# A nanobody against a Pseudomonas acyl carrier protein

A loop phenylalanine, flanked by a glycine and an isoleucine, is the landmark of this site on an acyl carrier protein from an unclassified Pseudomonas. The binder was a nanobody, numbered here sequentially along its chain. All structures and outcomes were computed, and no affinity was measured.

Target sequence: METKRDKTQLTKAIIDLFVSTIGFIPRDAVTLKTNFIRDFAIIDDDLTCFMMQVKWQYQLKPEAGDWERIETIEEVVDLILAKPDL

Starting nanobody: QVQLVESGGGLVQAGGSLRLSCAASGFTFNIIYTHWYRQAPGKEREWVAAIPARNGATHYADSVKGRFTISRDNAKNTVYLQMNSLKPEDTAVYYCNVVERLRPLRYEHYWGQGTQVTVSS

Structure prediction before any mutation:
């Protein structure tokens, strides 16, 4: 099963979700390479809430280790692209 | 009570420089971020620059990259915007926006009254 979304469309959707969830980040400051902690100093609880929203919206069931290693917008996008559409 | 006082605005010729200050006072244990915004008459408010309260990257709108620098002095609870190579299109009221985090995903935004920057050609 191959994914039907391209990376560009998914990146836009993930950035939109990030900005709507983290209510102090200007959209113009966010890129594919954005590191949640190094760039914006996002507190772990807020990041966890964002990642839970991604998991829910894309029906993901990531392993705990996968979850703990995600630091950038691109890694969120790549995790989604790597999963079969179920 | 959190209070924000912007200062440093004024009239300057194109190519000139100004340094804006945003001094914060009051109870601000959980300040996490400071932004500068600007608004020209009849236009929507525009984001200009951002700095985290802790270590992290500064961020700039494309229209000001390379000309403006945001910085902070934690001992004085003050954030600065150094504006170089000013253009007439930089003319606006500049607002400081300070973000307090109350709890996960709950943020309070504080705004100053603004400082006028006017760049003549």

In the starting model, side chains from the binder's CDR1 and CDR3 loops surrounded that phenylalanine, the target's Phe24. CDR2 lay against target Asp39, and CDR3 also reached target Asp46. Each candidate was made from, and compared with, the best design so far, called the baseline.

## Arg101→Trp

The Arg101→Trp candidate was predicted to bind about as strongly as the baseline and was not kept. In CDR3, Arg101 had rested on target Ile43 and formed a salt bridge with Asp46. Tryptophan still touched Ile43 and hydrogen-bonded to Asp46, suggesting that a neutral donor could serve here. Elsewhere, binder Tyr33 gained a hydrogen bond to the target's Phe40 backbone, while binder Ala57 let go of Asp39.

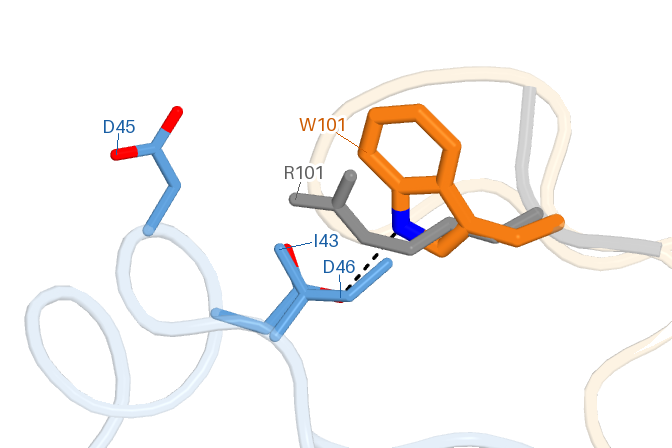
Arg101→Trp beside target Ile43, Asp45 and Asp46, with the old side chain gray, the new one orange and target residues blue. Throughout, dashed lines are the polar contacts of just the one model drawn; only those that persist from model to model count as bonds in the text.

## Leu105→Phe

Predicted binding was diminished by Leu105→Phe. This CDR3 leucine had nestled against target Thr21, Asp46 and Cys49, its backbone hydrogen-bonding to Asp46. The candidate could not be placed confidently on the target, so its contacts were unknown. A rigid ring may have fitted the space poorly.

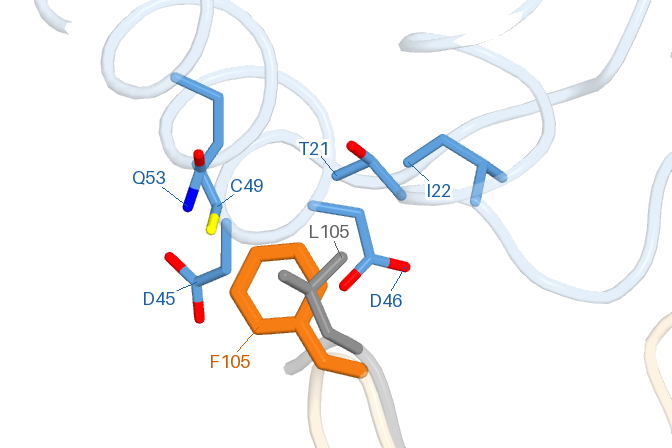
Leu105→Phe near target Thr21, Ile22, Asp46 and Cys49.

## Leu105→Lys

Leu105→Lys also appeared unfavorable to predicted binding, and it gave no reliable pose. A positive charge might seem attractive near target Asp46, but leucine's compact, nonpolar branch apparently suited the surface by Thr21 and Cys49 better. Leucine stayed.

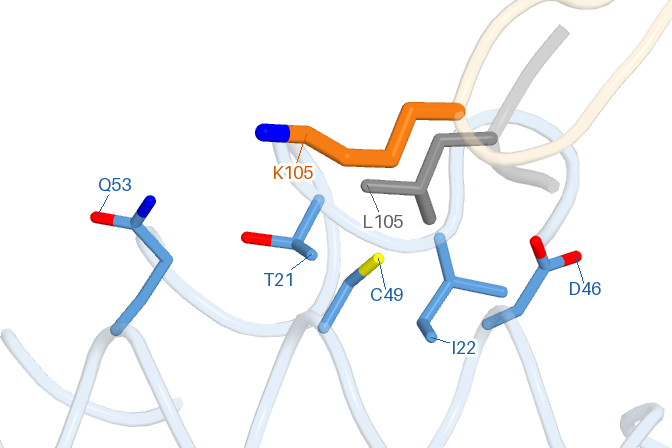
Leu105→Lys near target Thr21, Asp46 and Cys49.

## Tyr33→Ile

With Tyr33→Ile, the modelled grip tightened greatly, and this candidate became the baseline. Both residues, at this CDR1 position, lay against target Phe24 and Phe40. A smaller, wholly nonpolar side chain may have fitted those rings more comfortably. The contacts did not explain the size of the gain, since binder Ala57 actually lost its packing on Asp39, and binder His109 its packing on Phe24.

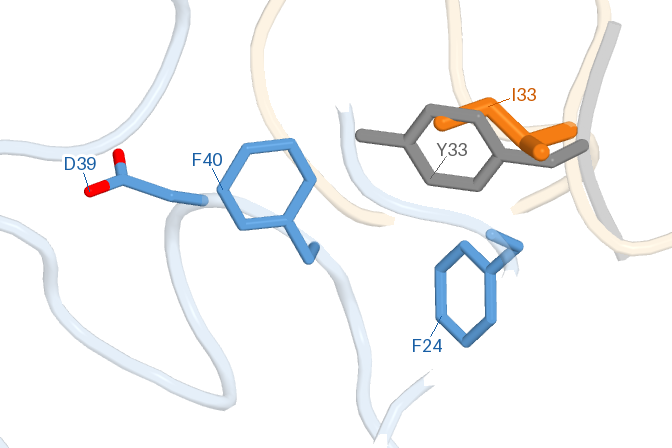
Tyr33→Ile beside target Phe24, Asp39 and Phe40.

## Pro104→Thr

Given Pro104→Thr, the binder was expected to bind better, and the change was carried forward. The CDR3 proline had only grazed target Asp45 and Asp46, whereas threonine settled against Asp45. Releasing proline's backbone constraint may have helped the loop meet this helix.

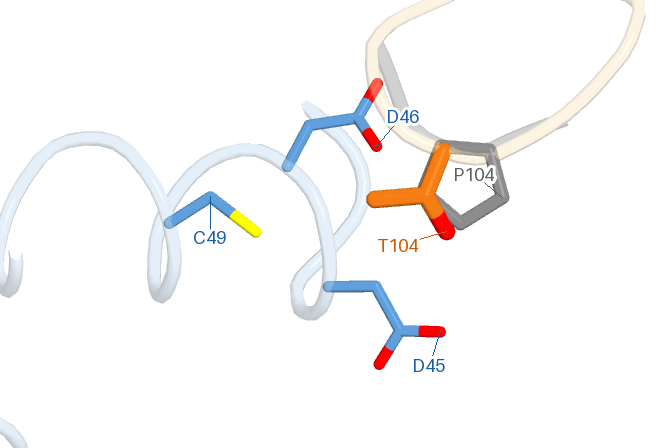
Pro104→Thr beside target Asp45, Asp46 and Cys49.

## Gly56→Ser

The Gly56→Ser candidate was predicted to bind about as strongly as the baseline, which stayed unchanged. The CDR2 glycine had brushed target Arg38 and Asp39, and serine made no lasting contact. The position seemed peripheral.

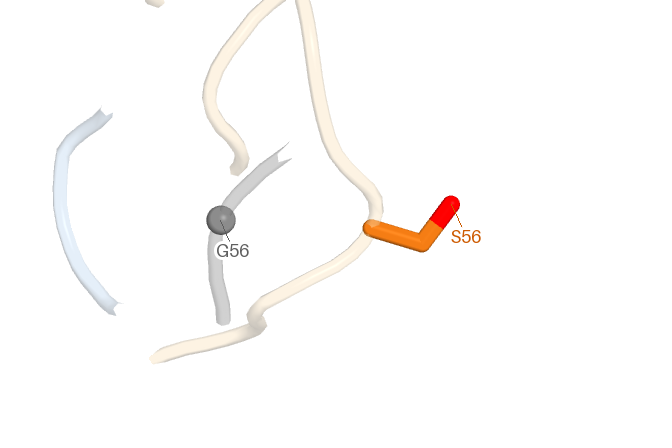
Gly56→Ser, with the old binder laid onto the new pose and no target residue close enough to draw.

## Arg54→Thr/Tyr107→Val

Computed binding was sharply diminished by Arg54→Thr/Tyr107→Val. In CDR2, Arg54 had scarcely reached target Ala41, and threonine found no steady partner. In CDR3, Tyr107 had spanned target Ile22, Gly23 and Phe24 and hydrogen-bonded to Asp46. Valine, short and without a hydroxyl, kept only Phe24. Binder Ile33, His59 and Leu105 also lost contacts, although His109 regained Phe24. Losing tyrosine was the likelier cause, but neither change was tested alone.

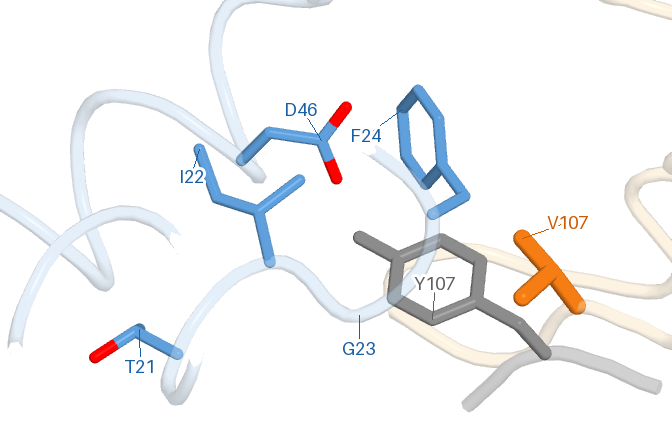
Tyr107→Val beside target Ile22, Gly23, Phe24 and Asp46.

## Ile32→Val/Pro52→Val

Ile32→Val/Pro52→Val appeared favorable to predicted binding, and both changes entered the baseline. In CDR1, Val32 touched target Phe24 as isoleucine had. In CDR2, Pro52 had only skimmed target Asp39 and Phe40, whereas valine packed against the Phe40 ring. That nonpolar contact was a plausible benefit, but the credit belonged to the pair.

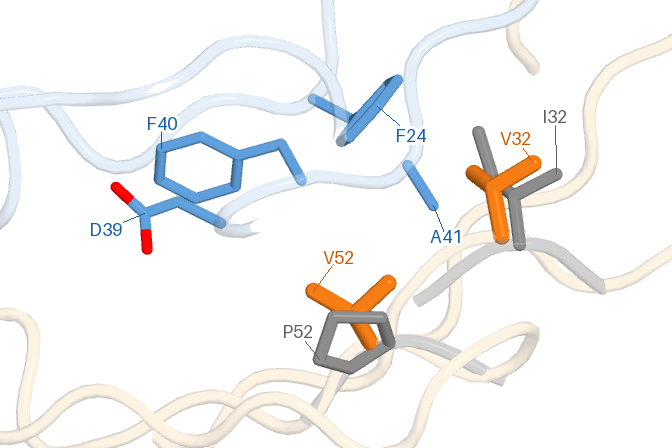
Ile32→Val and Pro52→Val beside target Phe24, Asp39, Phe40 and Ala41.

## Val52→Arg

The modelled grip loosened with Val52→Arg, so valine stayed. Arginine reached beyond target Phe40 to Phe24 and Ala41 and hydrogen-bonded to the Phe40 and Ala41 backbone. Binder Asn55 came to rest on Ala41 but lost its hydrogen bond to the target's Ile37 backbone. The added contacts may not have repaid the cost of placing a charge beside aromatic rings with no acidic partner.

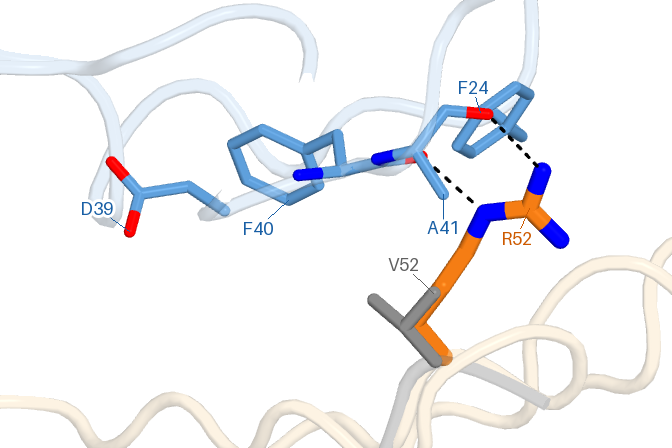
Val52→Arg beside target Phe24, Phe40 and Ala41.

## Ala57→Tyr

With Ala57→Tyr, the binder was expected to bind about equally well, and alanine was retained. In CDR2, alanine had leaned on target Asp39. Tyrosine added packing on Arg38 and a hydrogen bond to Asp39, but binder Asn55 lost its bond to Ile37. These effects may have cancelled.

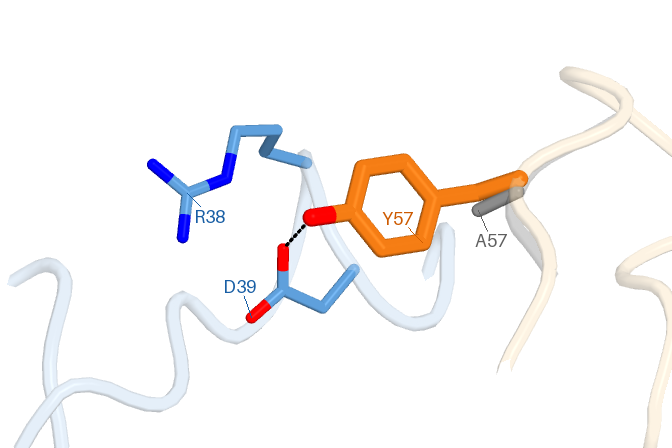
Ala57→Tyr beside target Arg38 and Asp39.

## Leu105→Arg

The Leu105→Arg candidate was predicted to bind less strongly and was dropped. Of leucine's target partners, arginine kept only Cys49, losing Thr21 and Asp46. Binder Arg101 also lost its salt bridge, and binder Tyr107 exchanged packing on Ile22 for Asp46. Like phenylalanine and lysine, arginine seemed a poor match for a space that suited leucine's size and shape.

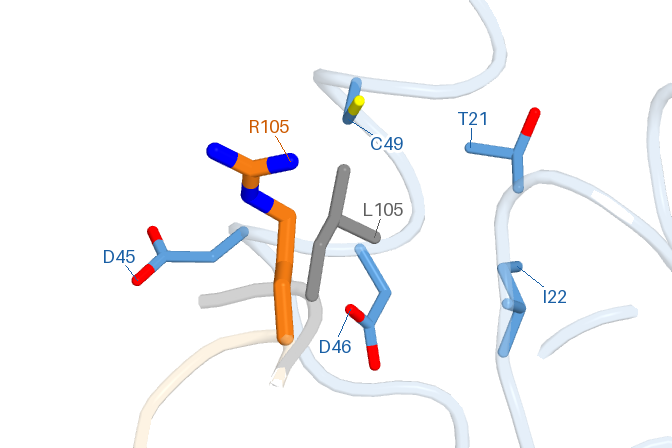
Leu105→Arg near target Thr21, Asp46 and Cys49.

## Val52→Arg/Thr104→His

Predicted binding was greatly diminished by Val52→Arg/Thr104→His. Arg52 repeated its earlier contacts, and histidine added a hydrogen bond to threonine's packing on target Asp45. However, binder Arg101 left Ile43 and Asp46 for a salt bridge with target Asp44, and binder Leu105 lost Thr21. Since Arg52 alone had cost less, histidine may have added to the loss by disturbing CDR3, at least in this combination.

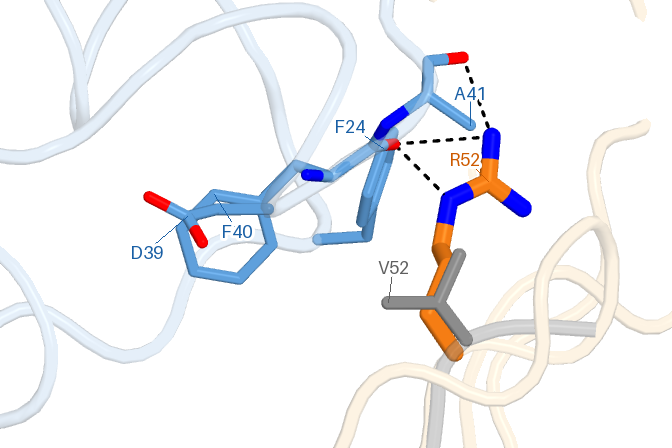
Val52→Arg beside target Phe24, Phe40 and Ala41.

## Val52→Glu/Arg101→Phe

Val52→Glu/Arg101→Phe appeared strongly unfavorable to predicted binding, and no dependable pose emerged. Glutamate replaced valine's nonpolar contact with target Phe40 and brought a negative charge near Asp39. Phenylalanine could offer target Asp46 neither arginine's salt bridge nor tryptophan's hydrogen bond. Either change, or both, could have been responsible.

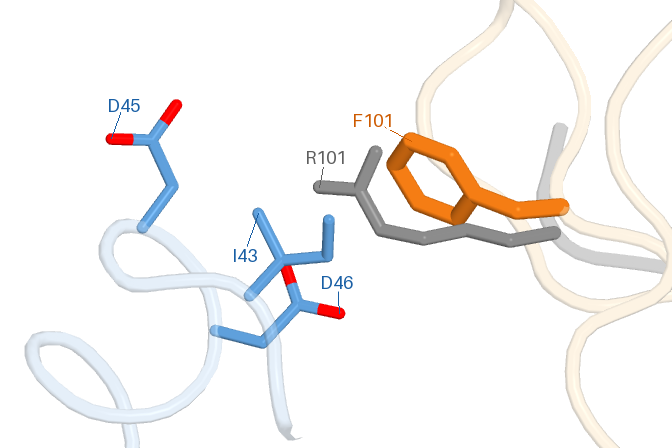
Arg101→Phe, laid onto the earlier design's pose, near target Ile43, Asp45 and Asp46.

## Val52→Ile/Arg101→Trp

The modelled grip neither tightened nor loosened appreciably with Val52→Ile/Arg101→Trp, and the baseline stood. Isoleucine took over valine's contact with target Phe40, although binder Ile33 lost that ring. Tryptophan again touched Ile43 and hydrogen-bonded to Asp46. Each replacement preserved much of its position's role, which may explain the tolerance.

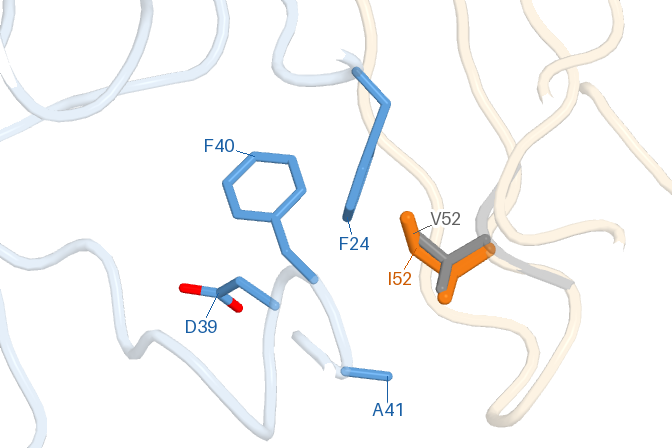
Val52→Ile beside target Phe24, Phe40 and Ala41.

## Val32→Ile/His35→Lys

Given Val32→Ile/His35→Lys, the binder was expected to bind far worse, and it could not be positioned with confidence. Val32 had touched target Phe24, while His35, also in CDR1, had hydrogen-bonded to the Phe24 backbone and rested on Pro26. Earlier baselines had accommodated Ile32, so suspicion fell on the flexible, charged lysine, though it was never tested alone.

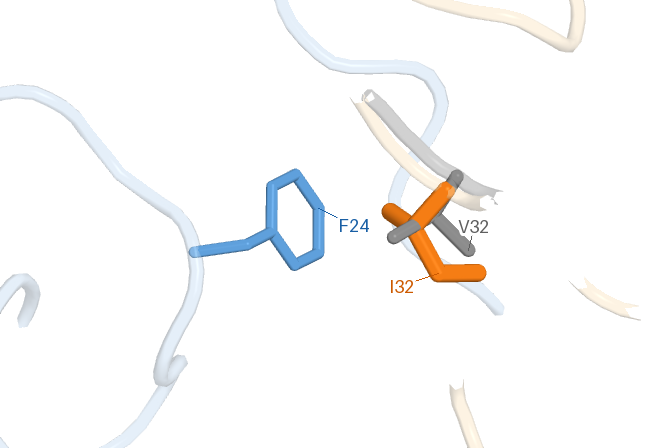
Val32→Ile, laid onto the earlier design's pose, beside target Phe24.

## Ile33→Pro

The Ile33→Pro candidate was predicted to bind much less strongly and was set aside. Proline kept target Phe24 but lost Phe40, and binder Asn55 traded its Ile37 hydrogen bond for packing on Ala41. Proline may have been too short to span both rings, and, lacking a backbone NH, may have distorted the binder locally.

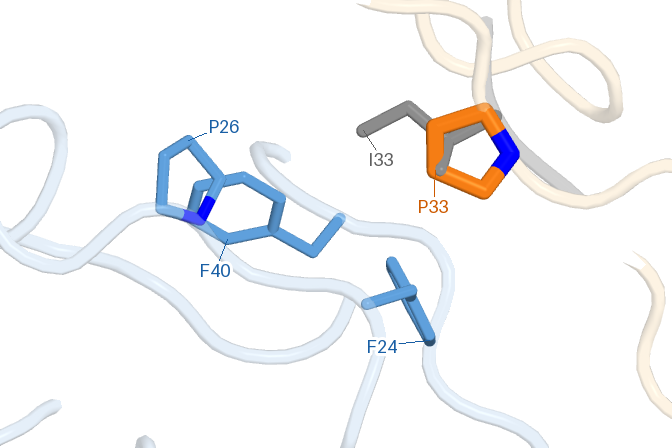
Ile33→Pro near target Phe24, Pro26 and Phe40.

## Glu100→Gln/Thr104→Ile

Predicted binding was essentially unaffected by Glu100→Gln/Thr104→Ile, and neither change was kept. Neither glutamate nor glutamine at CDR3 position 100 held a steady target contact. Isoleucine extended threonine's packing from target Asp45 to Asp46 and Cys49, but this broader contact brought the pair no evident advantage.

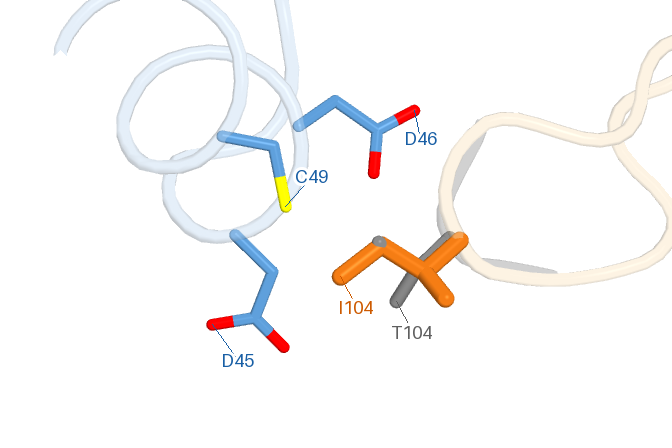
Thr104→Ile beside target Asp45, Asp46 and Cys49.

## What the target wants from a binder

The best design carried Ile32→Val/Tyr33→Ile/Pro52→Val/Pro104→Thr. It had a confidently modelled interface and was predicted to bind far better than the starting nanobody.

Final nanobody: QVQLVESGGGLVQAGGSLRLSCAASGFTFNIVITHWYRQAPGKEREWVAAIVARNGATHYADSVKGRFTISRDNAKNTVYLQMNSLKPEDTAVYYCNVVERLRTLRYEHYWGQGTQVTVSS

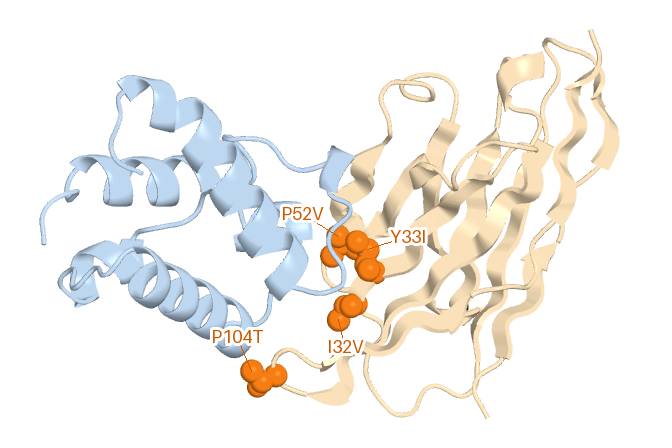
The final complex, with the target pale blue, the binder pale orange and side chains differing from the start shown as orange spheres.

The predictions favored branched, nonpolar side chains around the target's Phe24 and Phe40: binder Ile33 touching both, Val32 beside Phe24, and valine or possibly isoleucine at 52. They supported keeping binder His35 at the Phe24 backbone and Tyr107 between that loop and Asp46, although that evidence came from paired changes. Binder Trp47, His59, Val99 and His109 also contacted the target but were never varied.

Near target Asp46, the predictions favored leucine at binder position 105, a hydrogen-bond donor such as arginine or tryptophan at 101, and threonine over proline at 104. They argued against tyrosine or proline at 33, charge at 52, and aromatic or long basic side chains at 105. Additional contacts alone did not reliably improve predicted binding.